# Side-chain edits to a minibinder against a putative amidase

The target is a putative amidase domain-containing protein from Bacillota, and the sequence used here may cover only one domain of it.

Target sequence: MDKVLPYNATAAIAYAKRWSLLRNPMYLDFTQLGGDCTNFISQCLYAGSHIMNYTPITGWYYRNANDRSASWTGVNFLHKFLTTNKGSGPFGRDVTLNEIVPGDVIQFGNDINGYHHSLLVLETTPDPTYDQILIATHSYDAINRPLSSYEFTKIRFIHIEGVRA

Starting binder, 84 residues: MPEEEELSDEEAEDYAENLQQEFNALIRALRESGRSARGSLSIRFFFRRFASEGVAKAIRLLMKRNPLFKELFEDELREERRRQ

The site on the target combines helical residues (A70, T73, V75, N76, F77 and K80), a stretch of strand from N113 to H116, and loops carrying L28, T31 to G35, I57, R68, S69, G74 and I112. The starting binder met this surface with two helices and nearby loops.

All structures and binding outcomes here were computed, not measured. Each step put one edit into the reference, meaning the best binder so far, and ranked the variant against it.

## Step 1: E22D

Binder E22, on helix 1, lay against target G74 and F77 and hydrogen-bonded to the backbone of V75 and N76. Carrying E22D, the binder was predicted to bind less well than the reference. No reliable pose emerged, so there were no new contacts to inspect. Aspartate keeps the charge but is one methylene shorter, which may make that backbone harder to reach.

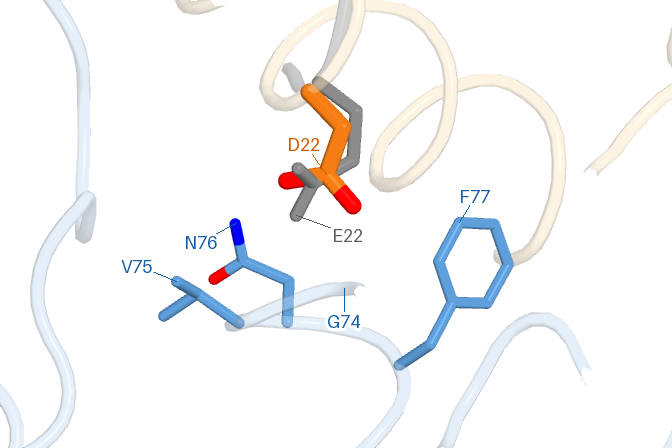
Binder edit E22D, with the old side chain in gray, the new one in orange, and target G74, V75, N76 and F77 in blue. Throughout, dashed lines are the polar contacts of just the one model drawn; only those that persist from model to model count as bonds in the text.

## Step 2: S42N

On helix 2, binder S42 hydrogen-bonded to the backbone of target Q32. After S42N, predicted binding was about as before, and the reference stayed. Asparagine kept the bond and added packing against target L33. Either small polar side chain apparently served this loop.

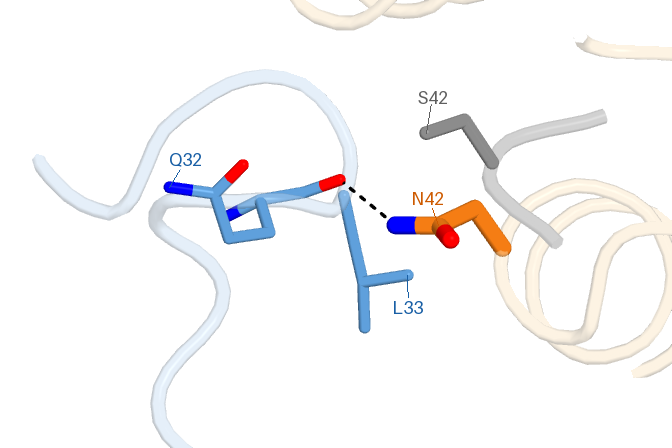
S42N beside target Q32 and L33.

## Step 3: R49Q

Binder R49, on helix 2, rested against target F30, R68 and T73 and hydrogen-bonded to T73, with its positive charge close to that of R68. Once R49Q was in the sequence, computed affinity was higher, and the variant became the reference.

Glutamine packed against target R68 and hydrogen-bonded to it and to the S69 backbone. Elsewhere, binder L26 and R35 picked up target L33 and Q32, respectively, while binder E22 and S42 each lost a bond to the target backbone. The likely benefit was relief from repulsion between the two arginines.

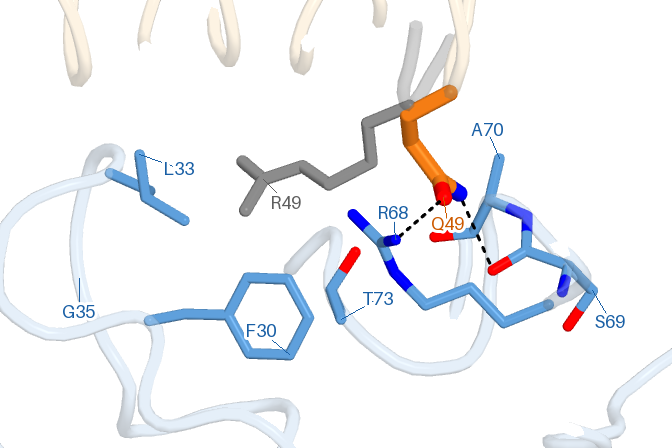
R49Q among target F30, R68, S69 and T73.

## Step 4: Q49D

The new binder Q49 engaged target R68 and the S69 backbone, and Q49D put a shorter, acidic side chain in its place. The edit was worth a look because it scarcely moved predicted binding. The reference kept glutamine.

Aspartate formed a salt bridge with target R68. Binder Q21 and E22 gained contacts with target N76, while binder L26 and R35 lost those they had just acquired. Since neutral and negative residues fared alike, removing the positive charge probably mattered more than reversing it.

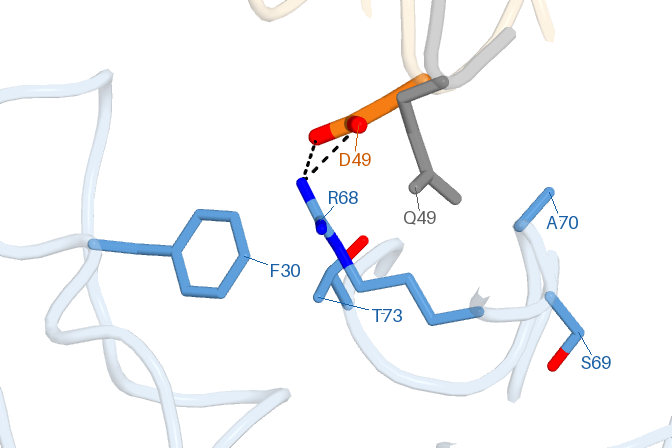
Q49D with target R68, S69, A70 and T73.

## Step 5: Y15A

Binder Y15, on helix 1, packed against target I57 and F77. The predicted consequence of Y15A was greatly weakened binding, and the edit was dropped. The variant could not be placed on the target with confidence. A methyl group presumably cannot span two hydrophobic side chains as the ring did.

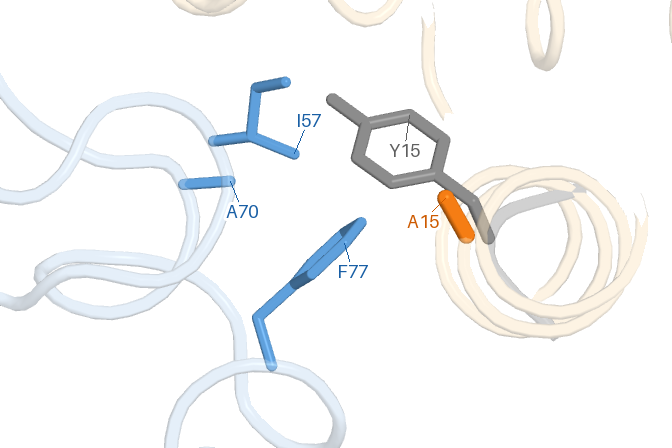
Y15A near target I57, A70 and F77.

## Step 6: F45Q

In the reference, binder F45 on helix 2 touched target L28, F30, L33, A65 and R68. Carrying F45Q, the binder was essentially unchanged in modelled binding, and phenylalanine stayed. Glutamine only grazed target L28, L33 and N66. The contacts do not explain why losing so much packing cost so little.

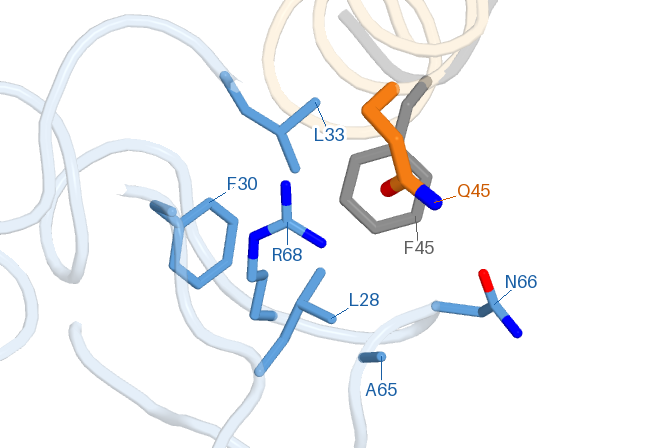
F45Q amid target L28, F30, L33, A65, N66 and R68.

## Step 7: A29F

Binder A29, on helix 1, just brushed target G34. After A29F, the binder was expected to bind more tightly, and it became the reference.

The ring lay across target Q32, L33 and G34. Glycine leaves the backbone accessible, so a large, flat side chain probably helped by covering surface that alanine could not reach. Binder Q21 and E22 also gained contacts with target N76, although binder L26, R28 and R35 each gave up an interaction.

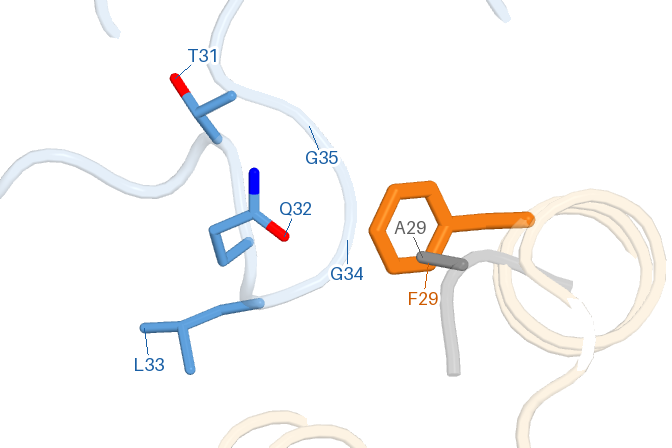
A29F by the target loop from T31 to G35.

## Step 8: N18E

Binder N18, on helix 1, sat against target N76 and F77. With N18E in the sequence, predicted affinity was lower, and the edit was not kept.

Glutamate packed against target F77 and K80 and no longer against N76. Binder D14 lost its salt bridge to that lysine, binder N24 and R28 lost contacts with the target strand, and binder R48 reached target N66. The new acid may have disturbed an existing charge pair without supplying an equivalent.

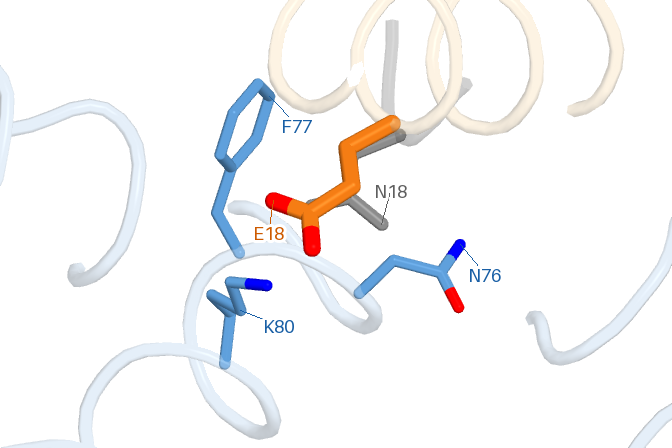
N18E alongside target N76, F77 and K80.

## Step 9: F45L

Binder F45 now rested on target F30, L33 and R68, and F45L substituted a smaller hydrophobic residue. The edit merited a look because it impaired predicted binding, leaving the reference in place.

Of those partners, leucine kept only L33, while binder R48 gained a hydrogen bond to target N66. Lost packing is a tempting explanation, but glutamine had also shed packing, in an earlier reference, without a clear penalty. The cause remained uncertain.

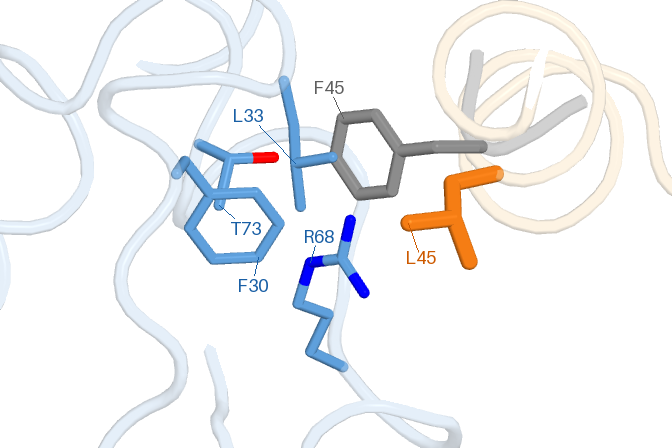
F45L with target F30, L33, R68 and T73.

## Step 10: Y15D

Binder Y15 still bridged target I57 and F77. The computed consequence of Y15D was much weaker binding, so tyrosine was retained. As with alanine, no dependable pose was found. Both edits removed the ring, which suggests that its hydrophobic bulk anchored this end of the interface. A charge would also be poorly suited to such a nonpolar patch.

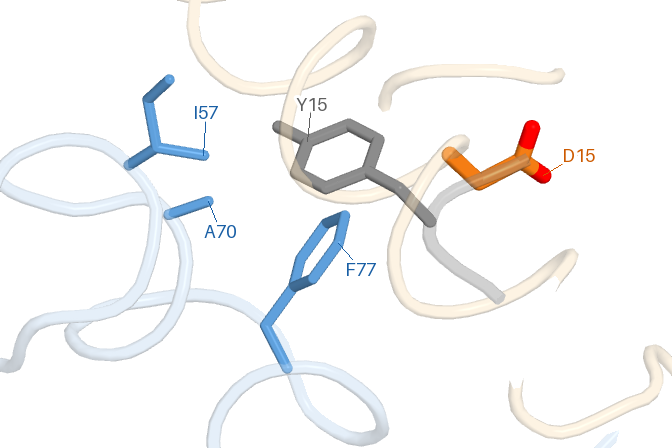
Y15D near target I57, A70 and F77.

## Step 11: A25N

Binder A25, on helix 1, made only glancing contact with target N113 and H116. Carrying A25N, the binder improved in predicted binding and took over as the reference.

Asparagine hydrogen-bonded to the backbone of target Y115 and packed against H116, while binder N24 lost its packing on target N113. The amide seems to have had the length and polarity to reach a strand backbone group that alanine could not use.

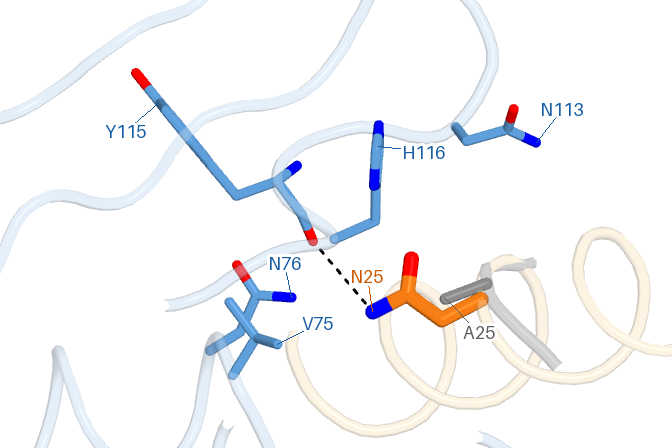
A25N facing target N113, Y115 and H116.

## Step 12: R28Y

One turn further along helix 1, binder R28 lay against target N113 and H116 and hydrogen-bonded to the histidine. After R28Y, the binder was predicted to bind much as before, and arginine stayed. Tyrosine packed only against target N113, to which binder N25 gained a hydrogen bond. Either that bond compensated or the arginine's contacts with the histidine had contributed little.

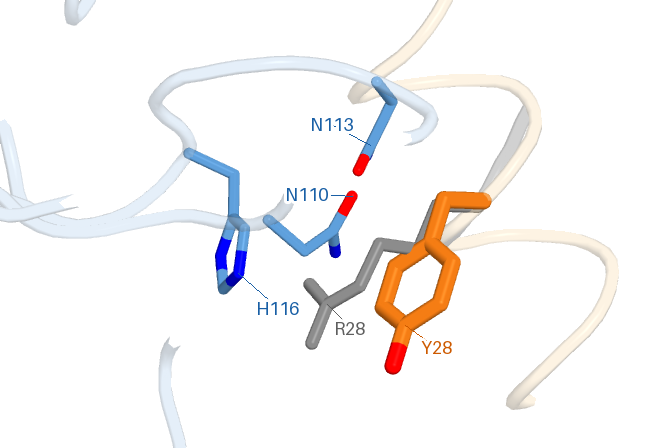
R28Y beside target N110, N113 and H116.

## Step 13: F29E

In this reference, binder F29 covered target Q32 and G34. Once F29E was in place, modelled affinity fell, and the edit was set aside.

Glutamate kept only the contact with target G34. Binder S42 lost its bond to the target L33 backbone, though binder Q21 gained one to target N76. Together with the alanine comparison, this suggested that the loop prefers a broad nonpolar face.

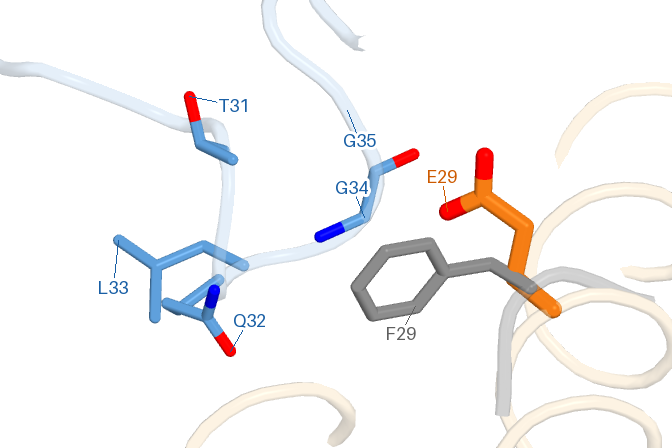
F29E by target T31, Q32, L33, G34 and G35.

## Step 14: V55D

Binder V55, in a loop, leaned on target I57. V55D resulted in weakened predicted binding and was not carried forward.

Aspartate hardly reached target I57. Binder R28 let go of target H116 and binder Q49 of the target S69 backbone, while binder Q21 and R48 gained hydrogen bonds. A carboxylate is costly to strip of water beside an isoleucine, which probably made it a poor substitute for valine.

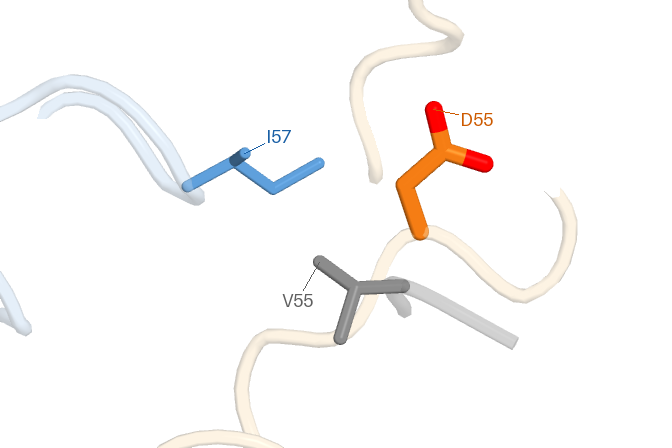
V55D next to target I57.

## Step 15: E22D

E22D was tried again in the current reference, where binder E22 touched target G74 and F77 and hydrogen-bonded to the V75 and N76 backbone and the N76 side chain. Carrying the edit, the binder was again impaired in predicted binding, and glutamate stayed.

This time there was a pose to read. Aspartate held target G74 and N76 but lost V75 and F77. Binder L19, Q21 and F45 gained contacts, whereas binder R28 and Q49 lost hydrogen bonds. The shorter side chain plausibly reached only part of its site, with some adjustment across the interface.

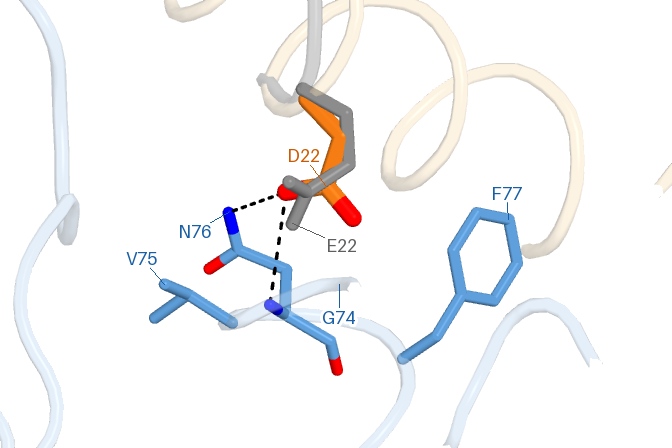
E22D with target G74, V75, N76 and F77.

## Step 16: E22N

E22N offered a short, neutral amide in place of the binder glutamate that engaged target G74 to F77. After the edit, the binder was predicted to bind far more loosely, and the reference stood.

Asparagine retained only packing against target F77, and binder S42 and Q49 each lost a bond to the target backbone. Asparagine is about the size of aspartate yet fared worse, so the carboxylate probably mattered as well as the length, as an acceptor for backbone NH groups.

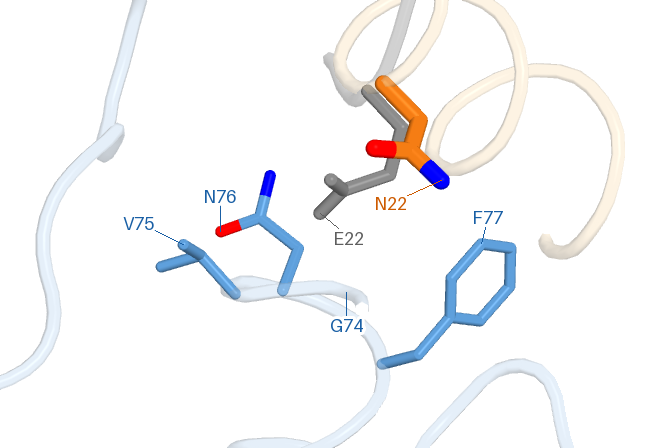
E22N among target G74, V75, N76 and F77.

## Step 17: R28N

Binder R28 still lay along target N113 and H116, hydrogen-bonded to the latter. With R28N in the sequence, computed affinity was about the same, and the edit was not adopted. Asparagine merely skimmed target N113, and binder Q21 gained a hydrogen bond to target N76. Since tyrosine had also been tolerated, this position seemed to contribute little.

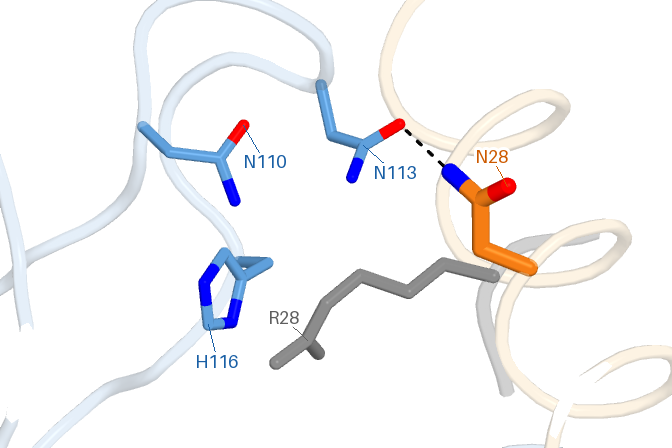
R28N beside target N110, N113 and H116.

## The best design and what the predictions favor

The best design carried R49Q+A29F+A25N. It ranked far above the start in predicted binding, and its interface was modelled with confidence.

Final sequence: MPEEEELSDEEAEDYAENLQQEFNNLIRFLRESGRSARGSLSIRFFFRQFASEGVAKAIRLLMKRNPLFKELFEDELREERRRQ

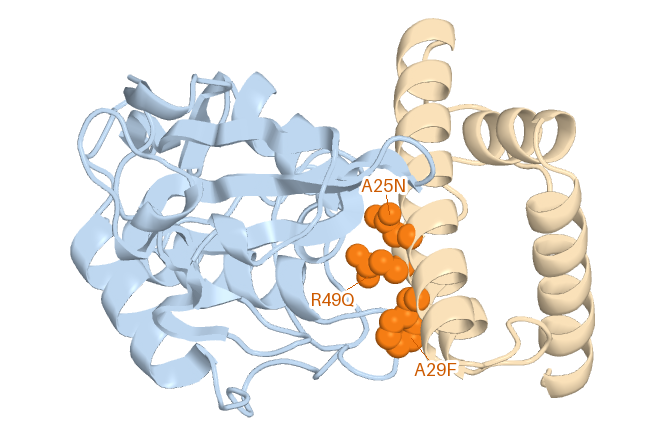
The final complex, with the target in pale blue, the binder in pale orange, and binder N25, F29 and Q49 as orange spheres.

The predictions point most strongly to two positions on the binder's first helix. They favor a large ring such as tyrosine at 15, across target I57 and F77, and glutamate at 22, with both the reach and the charge to engage the backbone of target V75 and N76. Around these they favor asparagine at binder 25 for the target Y115 backbone, phenylalanine at binder 29 over target Q32 to G34, a neutral amide or an acid at binder 49 beside target R68, and a hydrophobic residue such as valine at binder 55 against target I57.

Binder positions 28 and 42 tolerated the substitutions tried. Position 45 accepted glutamine but not leucine, so it offers no simple rule. On the binder, the predictions argue against a positive charge at 49, a small side chain at 15, a shorter one at 22 (especially if uncharged), and acids at 15, 18, 29 or 55.